# Fitting a nanobody to a patch of acidic and hydrophobic side chains

A surface that mixes glutamates with hydrophobic side chains poses a chemical problem: a binder must cover the oily groups without leaving the charged ones cut off from water or polar partners. The site considered here, on a carboxypeptidase regulatory-like domain-containing protein from a Deltaproteobacteria bacterium, is such a surface, built mostly from loops.

Target sequence: MKILMTLAAFLAFSIWASAGETVTVSGKTIFEGMGVEEVRILAEGGGMKKEFKSTYHGTFRVELPPGVYTLKARGALPGLELAGDKSIEVKGGERRLDRVTIPLHGSK

Starting nanobody (VHH): EVKLVESGGGLVQPGGSLRLSCAASGSSRPFFIMGWYRQTPGKQRDLVADITIAGVTNYGDSVKGRFTISRDNTKNTVYLQMNSLKPEDTAVYYCYGVLTPRDSYWGQGTQVTVSS

Modelled complex:
Amino acid sequence: MKILMTLAAFLAFSIWASAGETVTVSGKTIFEGMGVEEVRILAEGGGMKKEFKSTYHGTFRVELPPGVYTLKARGALPGLELAGDKSIEVKGGERRLDRVTIPLHGSK
Amino acid sequence: EVKLVESGGGLVQPGGSLRLSCAASGSSRPFFIMGWYRQTPGKQRDLVADITIAGVTNYGDSVKGRFTISRDNTKNTVYLQMNSLKPEDTAVYYCYGVLTPRDSYWGQGTQVTVSS
Repeated sequence: MKILMTLAAFLAFSIWASAGETVTVSGKTIFEGMGVEEVRILAEGGGMKKEFKSTYHGTFRVELPPGVYTLKARGALPGLELAGDKSIEVKGGERRLDRVTIPLHGSK
Repeated sequence: EVKLVESGGGLVQPGGSLRLSCAASGSSRPFFIMGWYRQTPGKQRDLVADITIAGVTNYGDSVKGRFTISRDNTKNTVYLQMNSLKPEDTAVYYCYGVLTPRDSYWGQGTQVTVSS
């Protein structure tokens, strides 16, 4: 009986921390060494999706719960389509994950 | 203030050559893409050539093999070497630069006339 109660308390704590916890993820979307603004980024992982954009100098900042994500980035320059994907792990117990670079490639 | 300034236009005989230059000023960052468009009266501007920071080039079909685009990133300058010029190359040539997804710039244009 005590082992089951201890396990239930541990699971409840783990669920609470996972459900309420977010990590600030920040980085840049980059084409040929230069930050590109207005890039749409879709974070997919753990049965969730979150969409956000890069802003000034290609920077982005997003709050994500712990998990493994694919960041799918799609943007454009006049005359050039841009795309790039990046896999990341967001670890529990951390406040920030910084300097995430999403490299973009061009296609016409 | 960001400016693109063309030079090197003029009058040339068929089969001749010209070299266009376009210097960018007033930008704190390199252009993602620099290039050249041309326009004849009553028509839209057509791509002649463009080039990325990394030097990846793209040419309009009518100029492939005759024109060569290059850039010097240390001078913020793009060049167009125009060889084997034809009367149909007669147009106003505009320098063009992409600084951000929303910020593109045009030069004033320089006349190229190919006539005997």

Numbering is sequential along each chain and follows no antibody scheme. All structures, and every verdict on whether binding rises, falls or holds, come from computation rather than measurement. Each candidate is made from the template, the best design so far, and compared with it.

## Candidate 1: Thr52→Tyr

Problem: The binder's Thr52, in CDR2, hydrogen-bonds to target Glu32. Can tyrosine, which also carries a hydroxyl, take its place?

Solution: The candidate ranks far lower, and no reliable binding pose emerges. The ring probably carries the hydroxyl too far out to preserve the hydrogen bond.

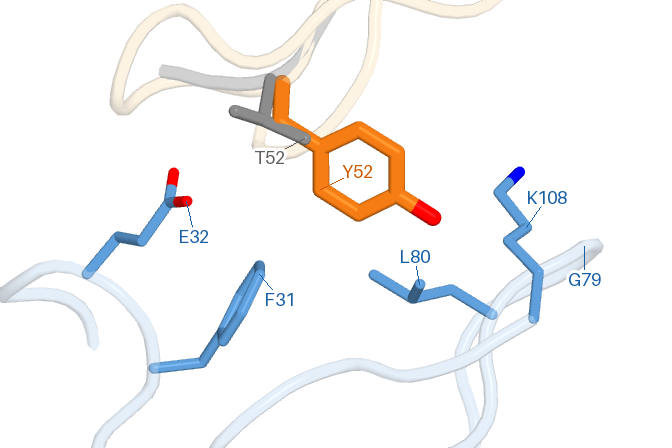
Thr52→Tyr, with the old side chain in gray, the new one in orange, and target residues including Phe31 and Glu32 in blue. Throughout, dashed lines are the polar contacts of just the one model drawn; the discussion ignores those that don't recur across predictions.

## Candidate 2: Ile53→Thr

Problem: Ile53, in CDR2, rests against target Met34, while its backbone hydrogen-bonds to target Glu32. What does threonine do here?

Solution: It is predicted to be very harmful, leaving the nanobody's placement uncertain. Threonine offers the same backbone groups, so the likely cost is lost hydrophobic contact with the methionine.

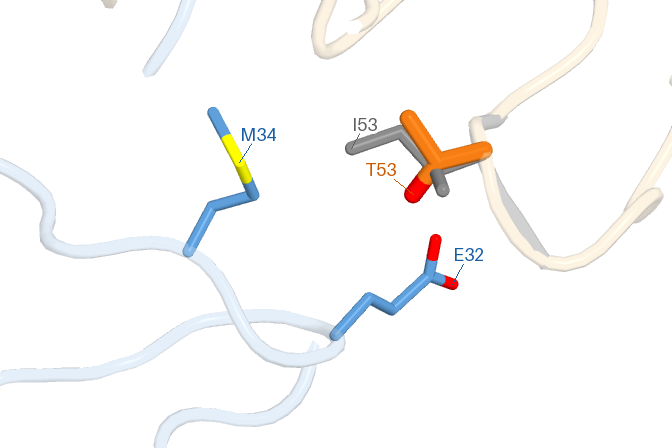
Ile53→Thr beside target Glu32 and Met34.

## Candidate 3: Ile33→Tyr

Problem: Ile33, in CDR1, lies against target Leu77 and Leu80. How does tyrosine fare beside these leucines?

Solution: The candidate underperforms badly in silico and yields no dependable complex. A long, rigid ring may be hard to fit where a compact aliphatic group sits.

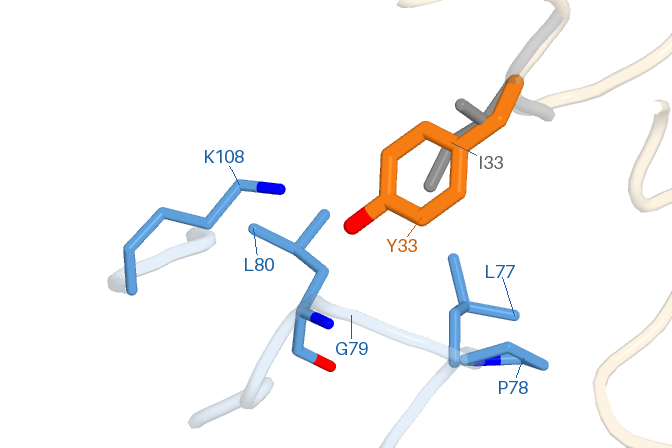
Ile33→Tyr with target Leu77 through Leu80 and Lys108.

## Candidate 4: Thr100→His

Problem: Thr100, in CDR3, contacts target Glu37. What follows when it becomes histidine?

Solution: The design ranks far worse, with no trustworthy pose. Histidine can hydrogen-bond to a carboxylate, but its ring may need more room than this position offers.

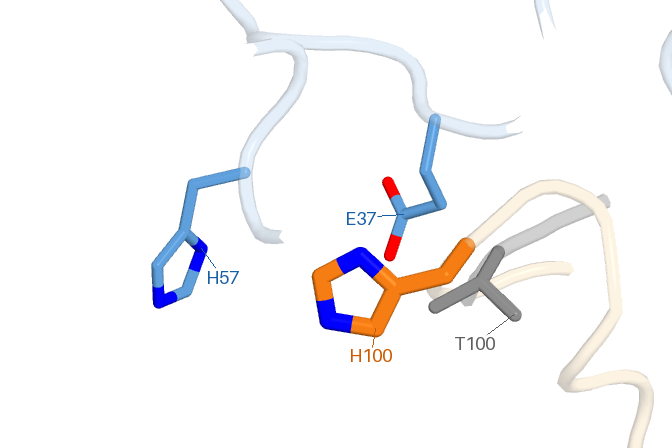
Thr100→His near target Glu37 and His57.

## Candidate 5: Thr52→Ile

Problem: Isoleucine branches at the same carbon as threonine. Can it replace CDR2's Thr52, the hydrogen-bond partner of target Glu32?

Solution: This candidate ranks far below the template and cannot be placed reliably. Branching alone seems insufficient, presumably because the glutamate needs a nearby polar partner.

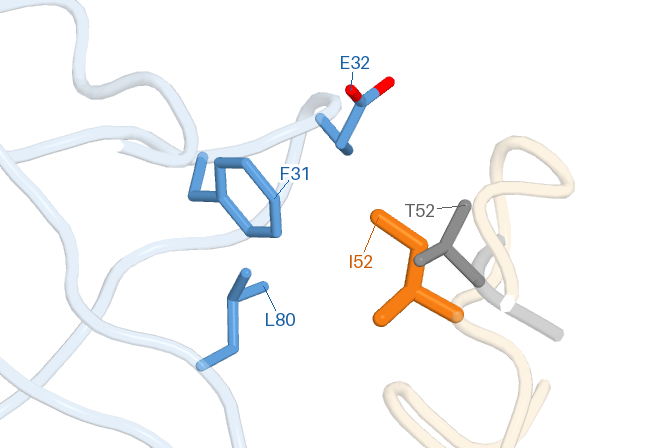
Thr52→Ile among target Phe31, Glu32 and Leu80.

## Candidate 6: Pro101→Ala

Problem: Pro101, in CDR3, sits against target Glu37 and Leu77. What happens when alanine replaces its ring?

Solution: The mutation is predicted to be harmless but no improvement, so the template stays. Alanine only grazes target Glu37, Ala76, Leu77 and Pro78, and binder Arg29 loses its salt bridge to target Glu37. Apparently neither the ring nor that bridge is indispensable.

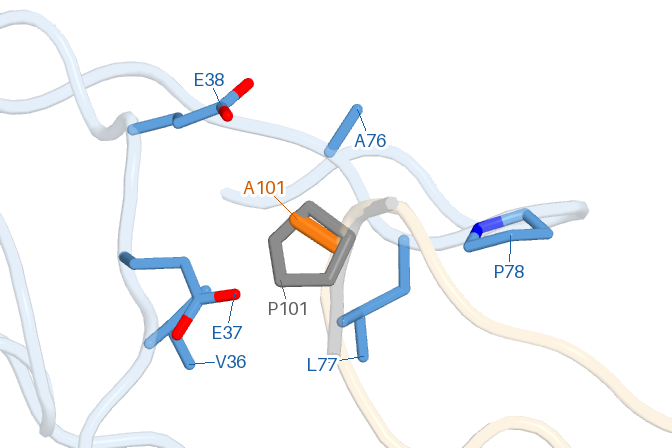
Pro101→Ala with target Val36 through Glu38 and Ala76 through Pro78.

## Candidate 7: Arg29→Leu

Problem: Arg29, in CDR1, lies along target Met34, hydrogen-bonds to the backbone of target Gly35 and forms a salt bridge with target Glu37. How does leucine compare?

Solution: It ranks far worse, and the binding mode becomes unclear. Leucine might still cover the methionine, but it lacks arginine's reach, charge and hydrogen-bond donors, which probably matter in combination.

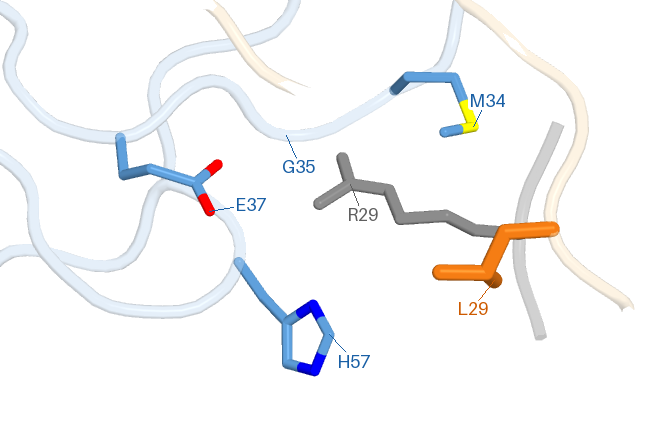
Arg29→Leu near target Met34, Gly35 and Glu37.

## Candidate 8: Thr100→Ser

Problem: Serine keeps the hydroxyl of Thr100, the CDR3 residue against target Glu37, but drops its methyl group. Does that matter?

Solution: The candidate outperforms the starting design in silico and becomes the template. Ser100 only brushes target Glu37, Leu77 and Pro78, so its contacts do not explain the gain. A smaller residue may let the loop settle more comfortably.

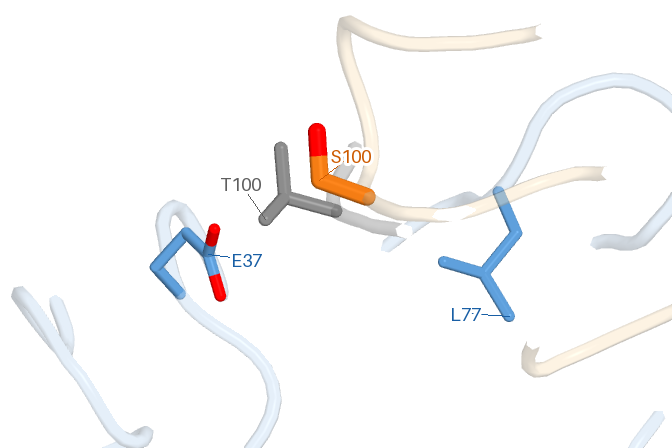
Thr100→Ser beside target Glu37 and Leu77.

## Candidate 9: Thr52→His/Ser100→Trp

Problem: Binder Thr52 now contacts target Phe31 as well as hydrogen-bonding to target Glu32, and binder Ser100 skims target Glu37, Leu77 and Pro78. What if both become aromatic?

Solution: Together the mutations are predicted to be very harmful, and no credible pose remains. Crowding at either position is plausible, but their effects cannot be separated.

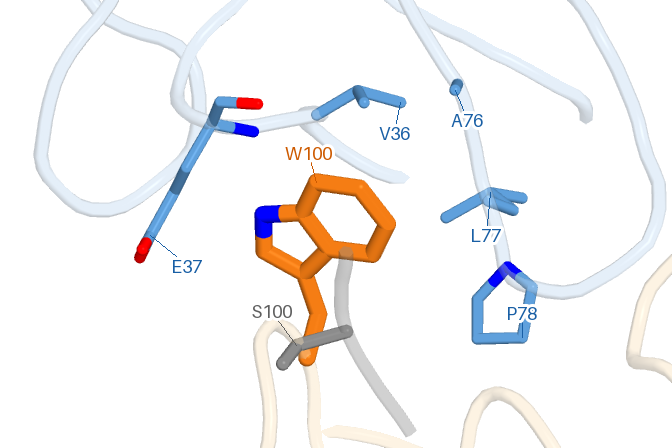
Ser100→Trp with target residues including Glu37, Leu77 and Pro78.

## Candidate 10: Arg29→Ile

Problem: In this template, CDR1's Arg29 covers target Met34 and pairs with target Glu37. Can isoleucine serve instead?

Solution: The design ranks far lower, without a well-defined complex. As with leucine, a shorter hydrocarbon seems a poor match for a spot that is partly oily and partly acidic.

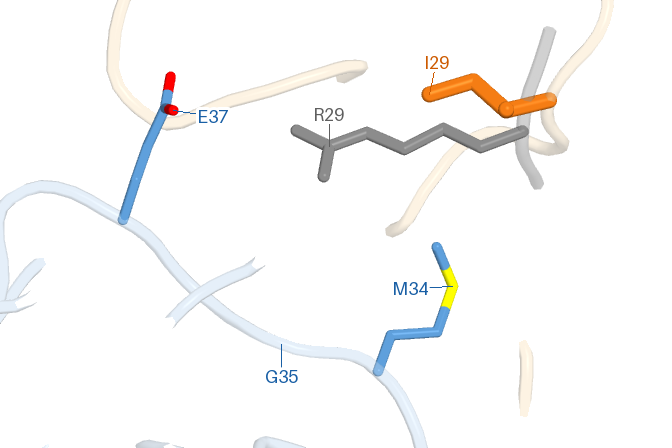
Arg29→Ile beside target Met34, Gly35 and Glu37.

## Candidate 11: Arg29→Gly/Ser104→Gly

Problem: Binder Arg29 engages target Met34 and Glu37, while Ser104, in CDR3, lightly touches target Pro78. What comes of removing both side chains?

Solution: The pair underperforms severely in silico, and its pose is unresolved. Losing arginine could be enough, judging by its other replacements, though added flexibility in CDR3 may contribute.

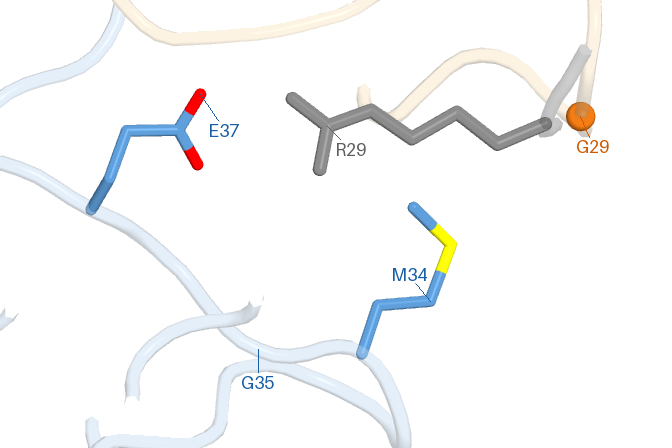
Arg29→Gly with target Met34, Gly35 and Glu37.

## Candidate 12: Thr52→Tyr

Problem: With Ser100 in the binder, its Thr52 touches target Phe31 and hydrogen-bonds to target Glu32. How does tyrosine fare in this background?

Solution: Again it ranks far worse and gives no reliable placement. The change in CDR3 evidently does not relax CDR2's preference for a small polar side chain here.

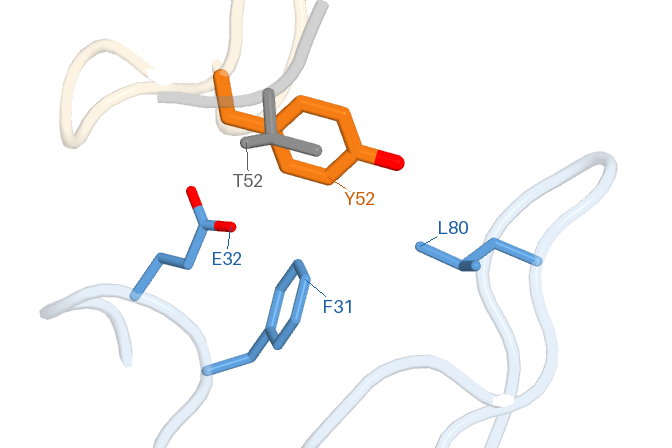
Thr52→Tyr among target Phe31, Glu32 and Leu80.

## Candidate 13: Val56→Tyr/Pro101→Val

Problem: Val56, in CDR2, just reaches target Glu32, and Pro101, in CDR3, rests on target Glu37 and Leu77. What do tyrosine and valine bring?

Solution: The candidate ranks lower. Tyr56 still only grazes target Glu32, while Val101 meets target Glu37 and Glu38 and no longer rests on target Leu77. Binder Arg29 loses its salt bridge, and binder Arg102 its packing against target Glu38. A shifted CDR3 could be responsible, but neither mutation is tested alone.

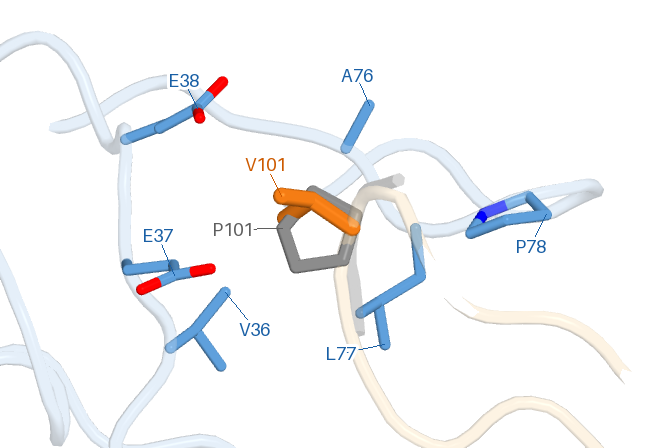
Pro101→Val with target residues including Glu37, Glu38 and Leu77.

## Candidate 14: Ile33→Leu/Asn58→Ser

Problem: CDR1's Ile33 now leans on target Leu80, whereas CDR2's Asn58 has no lasting target contact. How do leucine and serine compare?

Solution: The pair is predicted to be helpful, and both mutations join Ser100 in the template. Leu33 lies against target Gly79, and Ser58 faintly contacts target Lys108. Leucine's different branching may suit the glycine-containing loop, although either mutation could supply the gain.

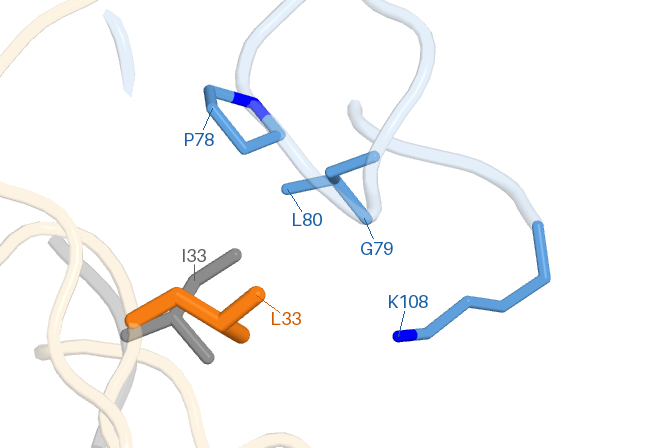
Ile33→Leu beside target Pro78, Gly79, Leu80 and Lys108.

## Candidate 15: Pro30→Thr/Ser100→Tyr

Problem: Pro30, in CDR1, sits on target Met34, and Ser100, in CDR3, brushes target Glu37, Leu77 and Pro78. What is the effect of threonine and tyrosine?

Solution: The design ranks far below the template, with no convincing pose. Another ring at position 100 fits the idea of limited room, but losing proline may also loosen CDR1.

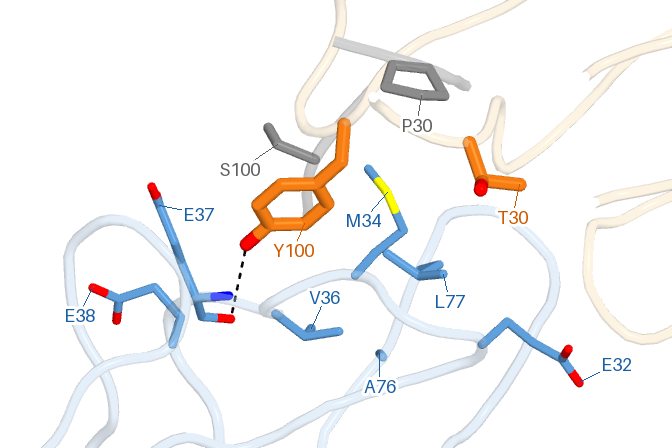
Pro30→Thr/Ser100→Tyr with target residues including Met34, Glu37 and Leu77.

## Candidate 16: Ser58→Gly

Problem: Ser58, in CDR2, makes only glancing contact with target Lys108. Does glycine change anything?

Solution: It ranks worse. Gly58 still grazes the lysine, but binder Thr52 loses its packing against target Phe31. Glycine's flexibility may unsettle the rest of CDR2.

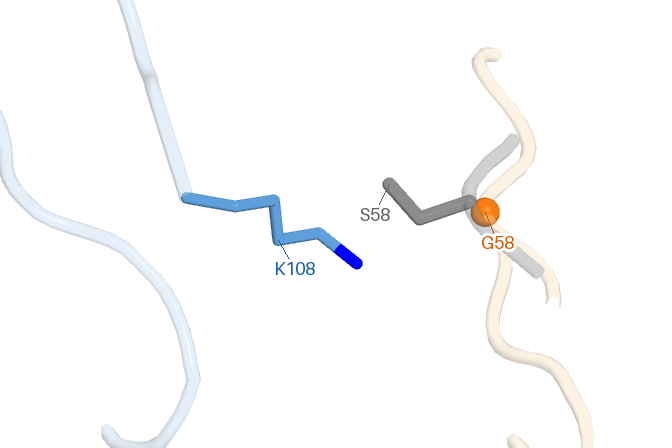
Ser58→Gly near target Lys108.

## Candidate 17: Leu33→Tyr

Problem: CDR1's Leu33 rests against target Gly79. What does tyrosine do in the present template?

Solution: The candidate underperforms in silico. Tyr33 contacts target Leu80 and hydrogen-bonds to the backbone of target Pro78, and binder Ser58 gains a hydrogen bond to target Lys108. However, binder Arg29 and Thr52 lose their packing against target Met34 and Phe31, respectively, and binder Ile53 loses its backbone bond to target Glu32. The ring seems to win local contacts by displacing more valuable ones.

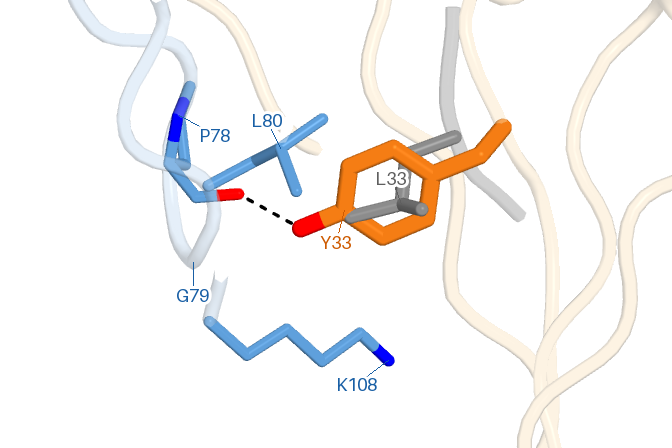
Leu33→Tyr beside target Pro78, Gly79, Leu80 and Lys108.

## Candidate 18: Asp103→Asn

Problem: Asp103, in CDR3, has no persistent contact with the target. Does removing its negative charge matter at this acidic site?

Solution: The ranking is about the same, and the template keeps aspartate. Asn103 also finds no steady partner, so the position is probably too far from the glutamates for its charge to count.

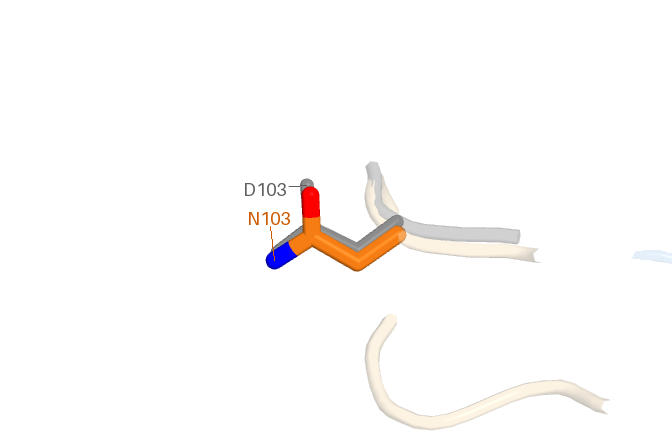
Asp103→Asn, with no target residue near enough to draw.

## Candidate 19: Tyr96→Glu

Problem: Tyr96, at the base of CDR3, only skims target Pro78. What happens when it becomes glutamate?

Solution: The mutation is predicted to be very harmful, and the pose becomes uncertain. So slight a contact does not explain this. The ring may support the nanobody's own loop, or the added charge may be unwelcome near an acidic target.

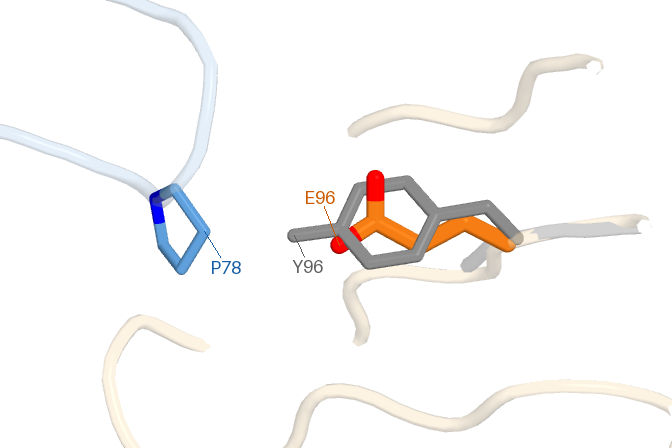
Tyr96→Glu near target Pro78.

## The final design and what this target wants

The best design is candidate 14, which carries Ile33→Leu/Asn58→Ser/Thr100→Ser. It ranks far higher than the starting nanobody, and its interface is predicted with confidence.

Final sequence: EVKLVESGGGLVQPGGSLRLSCAASGSSRPFFLMGWYRQTPGKQRDLVADITIAGVTSYGDSVKGRFTISRDNTKNTVYLQMNSLKPEDTAVYYCYGVLSPRDSYWGQGTQVTVSS

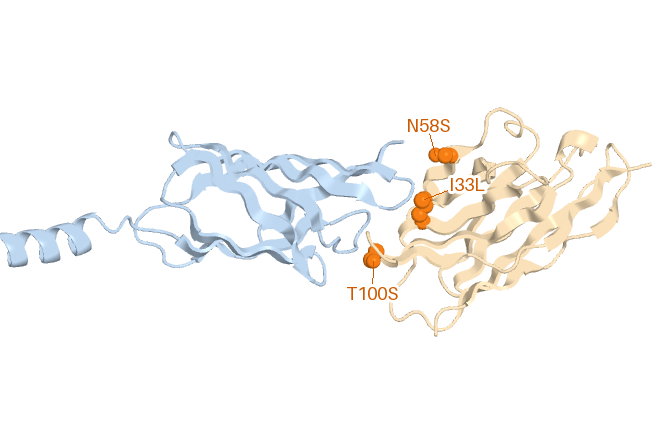
The whole final complex, with the target in pale blue, the binder in pale orange, and the mutated side chains Leu33, Ser58 and Ser100 as orange spheres.

The predictions favor a polar partner for each target glutamate at the site. Binder Thr52 and the backbone of binder Ile53 and Ala54 hydrogen-bond to target Glu32, while binder Arg29 and Arg102 form salt bridges with target Glu37 and Glu38, respectively. Binder Asp50 adds a bridge to target Lys108.

Hydrophobic cover completes the modelled interface. Binder Arg29, Pro30, Phe32 and Ile53 surround target Met34, and binder Phe32, Val98 and Pro101 cover target Leu77. The roles of binder Phe32, Asp50, Ala54, Val98 and Arg102 rest on the structure alone, since none is mutated.

In the binder, the rankings favor a long, positive arginine at 29, a small hydroxyl-bearing threonine at 52, a hydrophobic isoleucine at 53 and a compact serine at 100, along with leucine at 33 and serine at 58 as a pair. They tolerate alanine at 101 and asparagine at 103. They argue against aromatic rings at 33, 52 and 100, purely hydrophobic replacements at 29 and 52, glycine at 58 and glutamate at 96.